# Fitting a nanobody to a strand edge and a helix face

How do you bind a strand edge and a helix face at once? The strand offers backbone hydrogen bonds, while the helix mixes greasy side chains with histidines, whose rings can take polar or nonpolar partners. That is the problem posed by our target, an ATPase domain protein from Actinomycetes.

Here is the target: MSADFELRCTISPDLGYIRGLLSIHGRHHGLSGERLEDLLVAVNEAVTNVLDHGGRAGLVIARAHERGITVEVLDSGGGLTAEHLKAAHVDPTGKSGFGLWVIQHLCDQVTLEQTDRGSVLSLHFHHRPDAVDSQERRTTGKSGPRRATP

And here is the starting nanobody: DVQLVESGGGLVQPGGSLRLSCAASGFTISTYTMSWFRQAPGKEREFIGAIFPVPDAEYYAVSEKGRFTISRDNSKNTLYLQMNSLRPEDTAVYYCAALESPFGHPTEENMDYWGQGTLVTVSS

Every structure and outcome that follows is computed rather than measured. Numbering runs sequentially along each chain, not by an antibody scheme.

At the outset, the binder's Asp56, Glu58, Tyr60 and Val62 pair backbone to backbone with the target's Thr10, Arg8, Glu6 and Asp4. Side chains from the binder's CDR2 and CDR3 loops meet the target helix, which carries Tyr17, Leu21, Ile24, His25, His28 and His29. We build each mutant from the best design so far, the current lead, and compare the two.

## 1. H105F

Replacing His105 in CDR3 with phenylalanine is predicted to be deleterious. The histidine rests against the target's His25 and His28 and hydrogen-bonds to both. Phenylalanine cannot make those bonds, which may matter, but its pose is too uncertain to say.

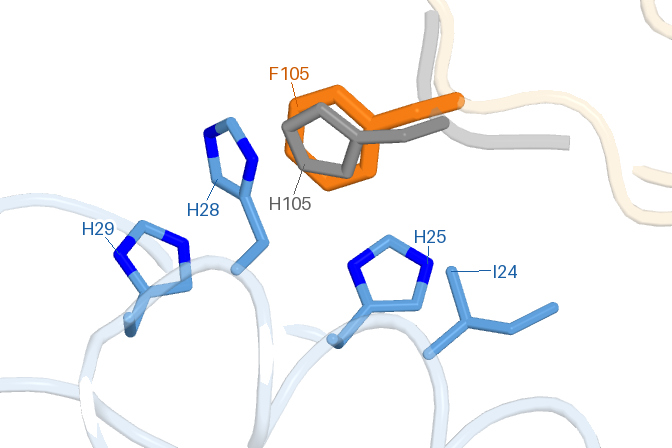
H105F, with the old side chain gray, the new one orange, and the target's Ile24, His25, His28 and His29 blue. In every panel, a dashed line is a polar contact in that particular model; the discussion ignores those that don't recur across predictions.

## 2. Y59Q

In CDR2, Y59Q is computed to be strongly unfavorable. Tyr59 spans the site, touching the target's Phe5 and Leu7 on the strand and His25 on the helix, and hydrogen-bonding to His29. The mutant has no reliable pose; glutamine probably lacks the breadth to cover both surfaces.

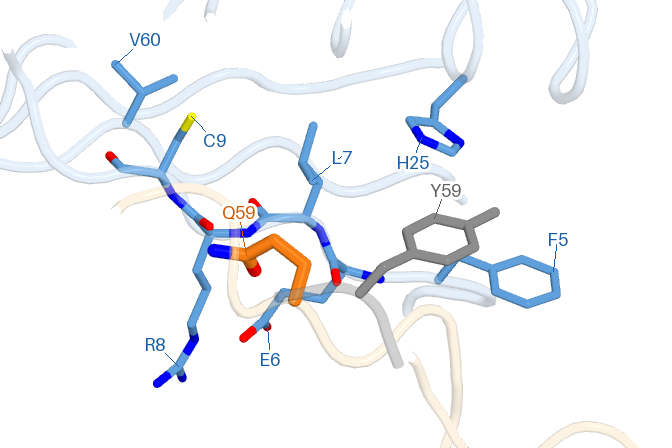
Y59Q laid onto the earlier pose, near the target's Phe5, Leu7 and His25.

## 3. P102Y

Tyrosine in place of CDR3's Pro102 is predicted to be highly deleterious. The proline only grazes the target's Leu21, and the mutant cannot be placed with confidence. Contacts explain little here, though the loop may depend on proline's rigidity.

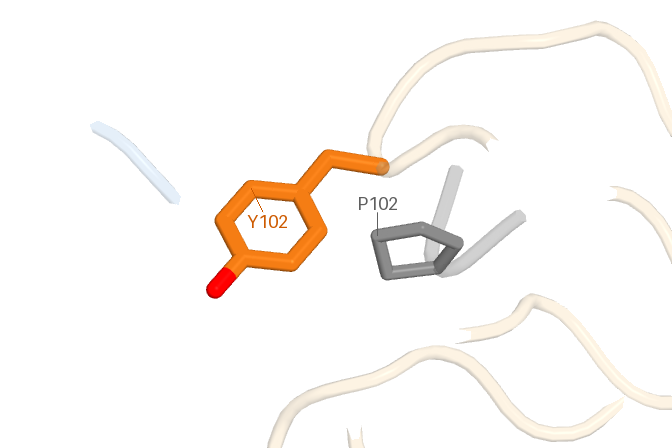
P102Y, with no target residue near enough to draw.

## 4. F52Y

Adding a hydroxyl to Phe52 in CDR2 is predicted to be beneficial. The phenylalanine lies against the target's Leu21 and His25; tyrosine keeps the first contact and trades the second for a hydrogen bond, plausibly suiting this half-polar patch.

Elsewhere, the binder's Pro55 replaces Val54 against target Tyr17, its Ala61 reaches target Phe5, and its His105 lets go of target His25. This mutant becomes the current lead.

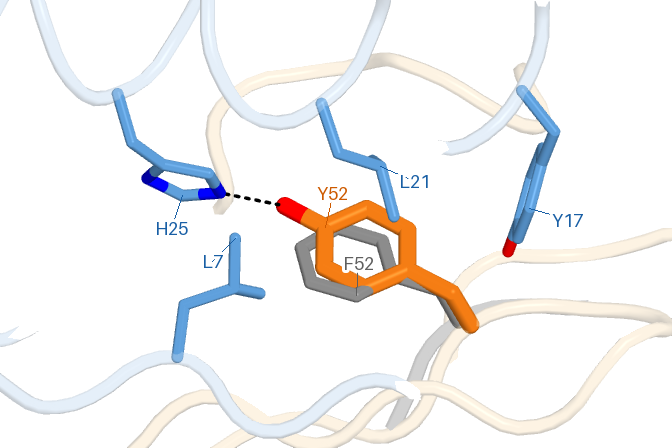
F52Y among the target's Leu7, Tyr17, Leu21 and His25.

## 5. A57R

A57R, also in CDR2, is computed to be very unfavorable. In the current lead, Ala57 tucks against the target's Cys9. Arginine is probably too large for that space, although we have no trustworthy pose to check.

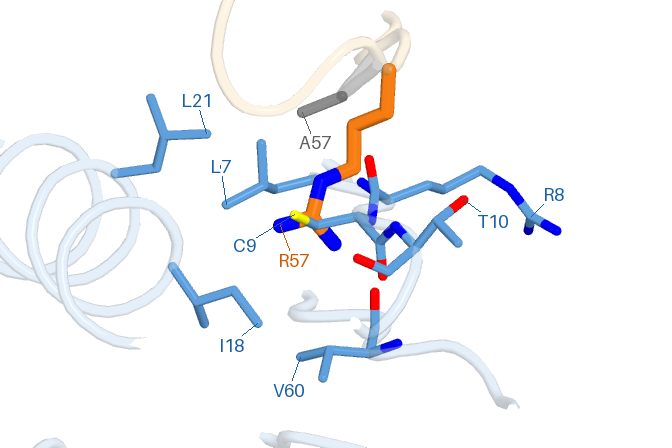
A57R laid onto the earlier pose, near the target's Leu7, Arg8, Cys9 and Thr10.

## 6. P55G

Swapping CDR2's Pro55 for glycine is computed to be favorable. Proline sits against the target's Tyr17 and hydrogen-bonds to it through the backbone. Glycine hardly reaches that ring, but the binder's Val54 returns to it, so a more flexible loop may settle better. We carry P55G forward.

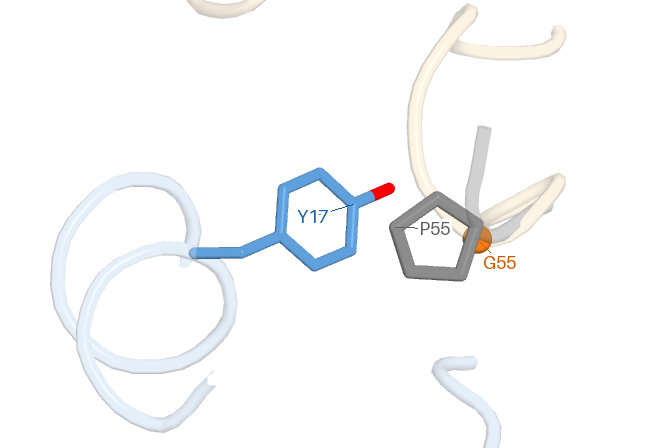
P55G beside the target's Tyr17, with the old binder laid onto the new pose.

## 7. V54I

Next door, V54I is predicted to be neutral. Both side chains lean on the target's Tyr17, and the mutant adds a backbone hydrogen bond to it without evident gain. We keep valine.

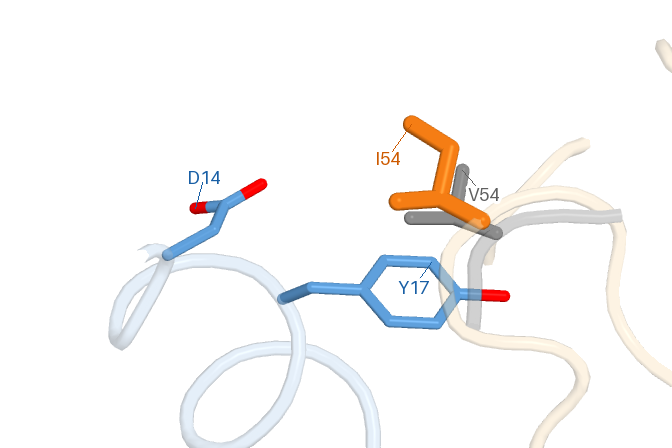
V54I with the target's Asp14 and Tyr17.

## 8. Y59N

Asparagine at binder position 59 is predicted to be severely deleterious. No dependable pose emerges. This short amide can form hydrogen bonds, but it probably cannot stretch from the target's Phe5 and Leu7 to His25 and His29 as tyrosine does.

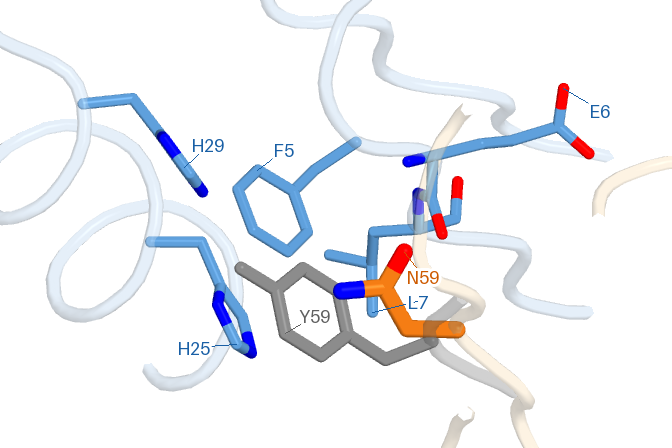
Y59N laid onto the earlier pose, near the target's Phe5, Leu7, His25 and His29.

## 9. N110Q

Lengthening CDR3's Asn110 to glutamine is predicted to be beneficial. Neither residue holds a lasting contact with the target, and although the binder shifts position, the contacts do not explain the gain. N110Q joins the current lead.

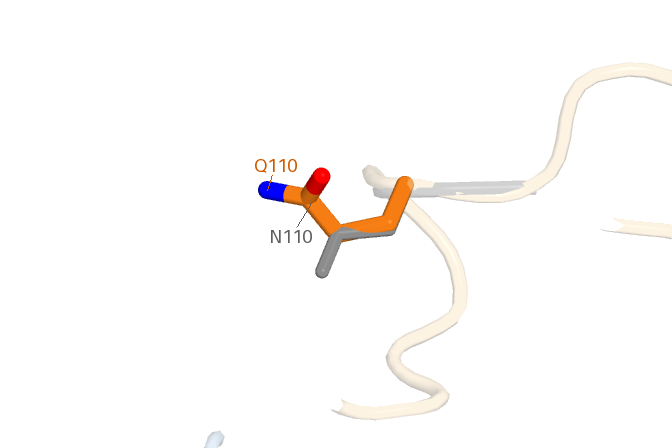
N110Q, with the old binder laid onto the new pose and no target residue close enough to draw.

## 10. E58R

Reversing the charge at Glu58 in CDR2 is computed to be unfavorable. The backbone hydrogen bond to the target's Arg8 survives, which points to the side chain. A positive charge beside that arginine may be unwelcome.

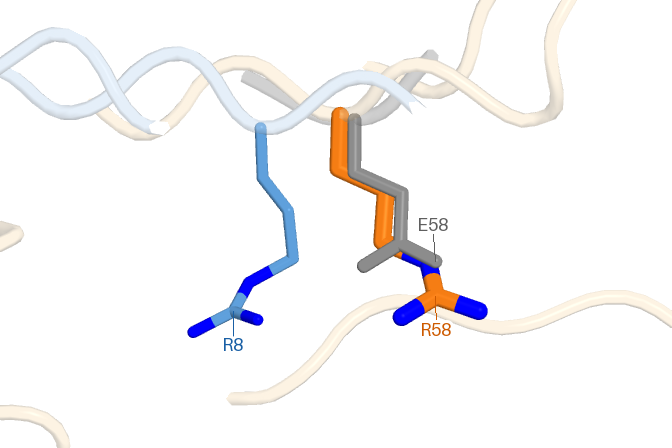
E58R next to the target's Arg8.

## 11. H105S

Shrinking the binder's His105 to serine is predicted to be strongly deleterious. In the current lead, the histidine again hydrogen-bonds to the target's His25 while resting on His28. Serine merely brushes target Ile24, suggesting that a small polar group leaves too much of the helix uncovered.

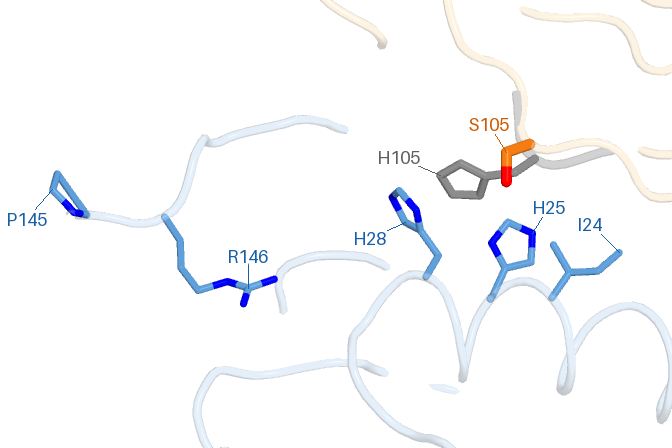
H105S near the target's Ile24, His25 and His28.

## 12. Y52L

The Y52L mutant is computed to be highly unfavorable. The binder's Tyr52 offers a ring to the target's Leu21 and a hydroxyl to His25. Leucine is hydrophobic but has neither feature, a likely explanation that the uncertain pose cannot confirm.

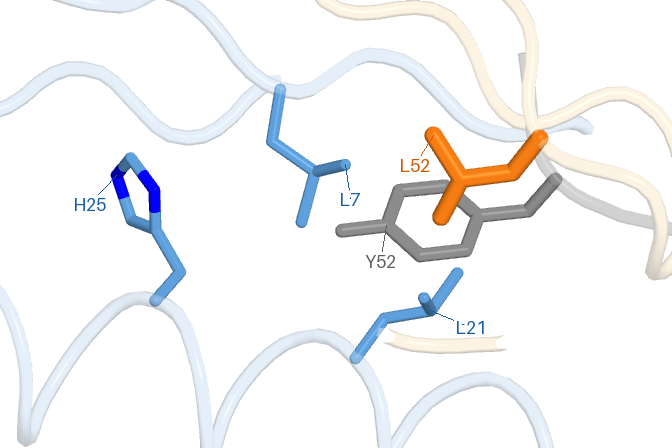
Y52L with the target's Leu7, Leu21 and His25.

## 13. Y59T

Threonine in place of the binder's Tyr59 is predicted to be very deleterious. Here the tyrosine hydrogen-bonds to both His25 and His29 of the target while covering Phe5 and Leu7. The mutant's placement is unreliable, but a hydroxyl so near the backbone presumably falls short.

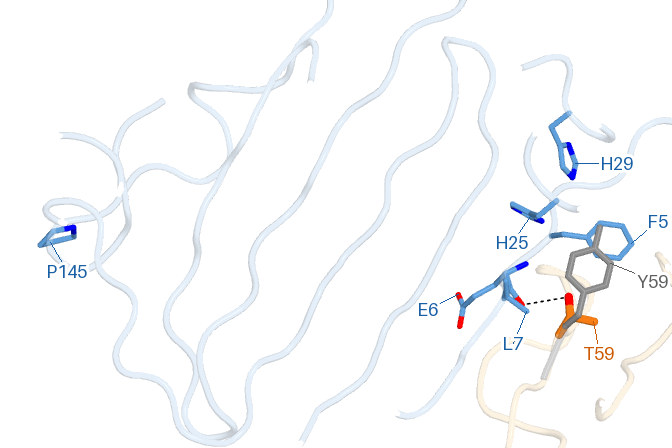
Y59T among the target's Phe5, Leu7, His25 and His29.

## 14. E58Y

Tyrosine at binder position 58 is computed to be unfavorable. The backbone still pairs with target Arg8, and the binder's Gly55 gains a backbone bond to target Thr10. The binder's Lys65 forms a salt bridge with target Glu6 but also approaches the like charge of target Arg63. Since both arginine and tyrosine fare worse, losing glutamate's negative charge may be the shared cost.

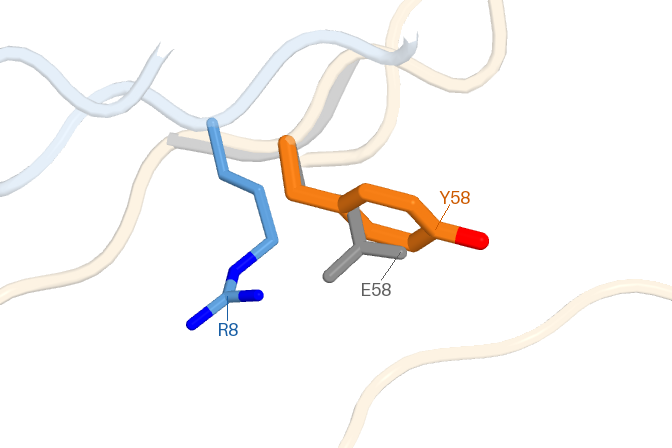
E58Y beside the target's Arg8.

## 15. H105F

Made on the current lead, H105F is now predicted to be beneficial. Phenylalanine gives up histidine's hydrogen bond to target His25, but spreads across Ile24, His25 and His28. The binder's Tyr52 also gains packing against target His25, and its Val54 against target Leu21.

Why the reversal from mutant 1? F52Y, P55G and N110Q may have altered how the loop meets the helix, though we cannot single out any one of them. We keep Phe105.

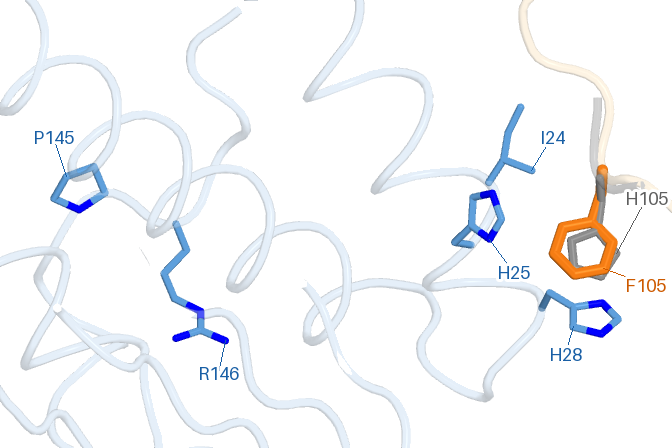
H105F with the target's Ile24, His25 and His28.

## 16. F105T

Changing that phenylalanine to threonine is computed to be strongly unfavorable. Threonine retains the target's His28 but loses Ile24 and His25. The binder moves, and the contacts just gained by its Tyr52 and Val54 disappear. As with serine, the side chain seems too small.

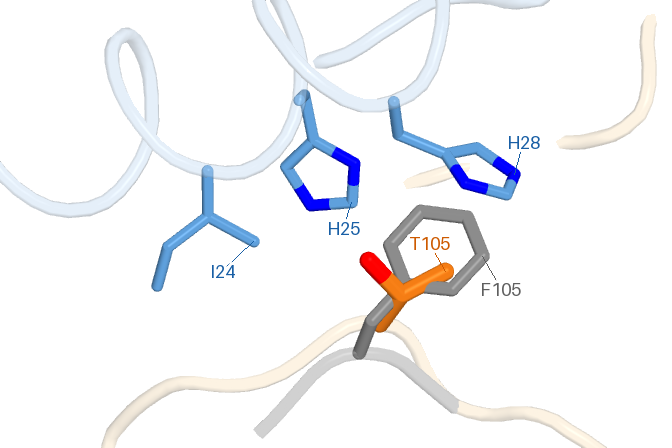
F105T near the target's Ile24, His25 and His28, with the old binder laid onto the new pose.

## 17. Y59G

Removing the side chain of the binder's Tyr59 is predicted to be severely deleterious. Glycine only skims the target's Phe5, Glu6 and Leu7, and loses His25 and His29 altogether. The pose shifts, bringing the binder's Phe47, Phe105 and Pro106 onto target Phe5, while its Tyr52, Val54 and Ala61 each lose a contact. The new packing apparently cannot replace the bridge from strand to helix.

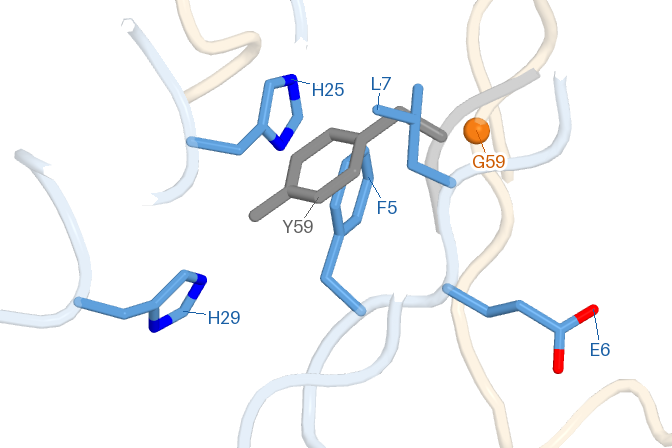
Y59G among the target's Phe5, Glu6, Leu7, His25 and His29.

## What this target wants

The best design of the series carries F52Y, P55G, H105F and N110Q. It is predicted to be far better than the start, with a confidently modelled interface.

Its sequence is: DVQLVESGGGLVQPGGSLRLSCAASGFTISTYTMSWFRQAPGKEREFIGAIYPVGDAEYYAVSEKGRFTISRDNSKNTLYLQMNSLRPEDTAVYYCAALESPFGFPTEEQMDYWGQGTLVTVSS

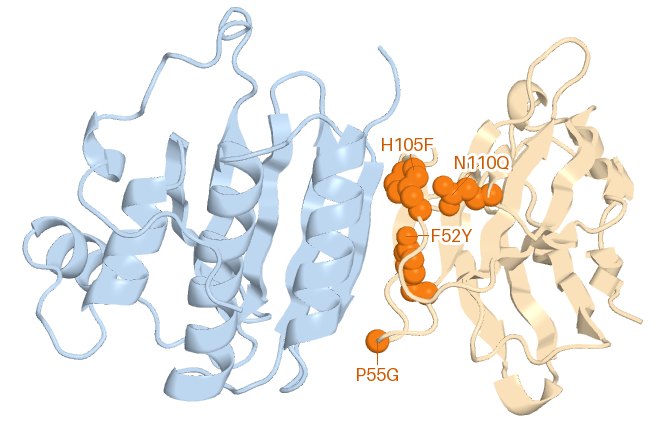
The final complex, with the target pale blue, the binder pale orange, and side chains that differ from the start as orange spheres.

The predictions favor a binder that holds strand and helix together. Its Glu58, Tyr60 and Val62 pair with the strand's backbone, and Tyr59 reaches across to the helix with a ring and a hydroxyl. Along the helix they favor aromatic binder residues: Tyr52 against target Leu21 and hydrogen-bonded to His25, and, with the other changes in place, Phe105 over target Ile24, His25 and His28. The binder's Phe103, never varied, covers target Tyr17, Gly20 and Leu21.

Around that core, the favored binder has valine or isoleucine at 54, glycine at 55, a small alanine at 57, an acidic glutamate at 58, proline at 102 and, for unclear reasons, glutamine at 110. The predictions warn against trading the rings at 52, 59 or 105 for smaller, nonaromatic side chains, and against bulky replacements such as arginine at 57 or tyrosine at 102. They also suggest revisiting a rejected change once the binder around it has changed.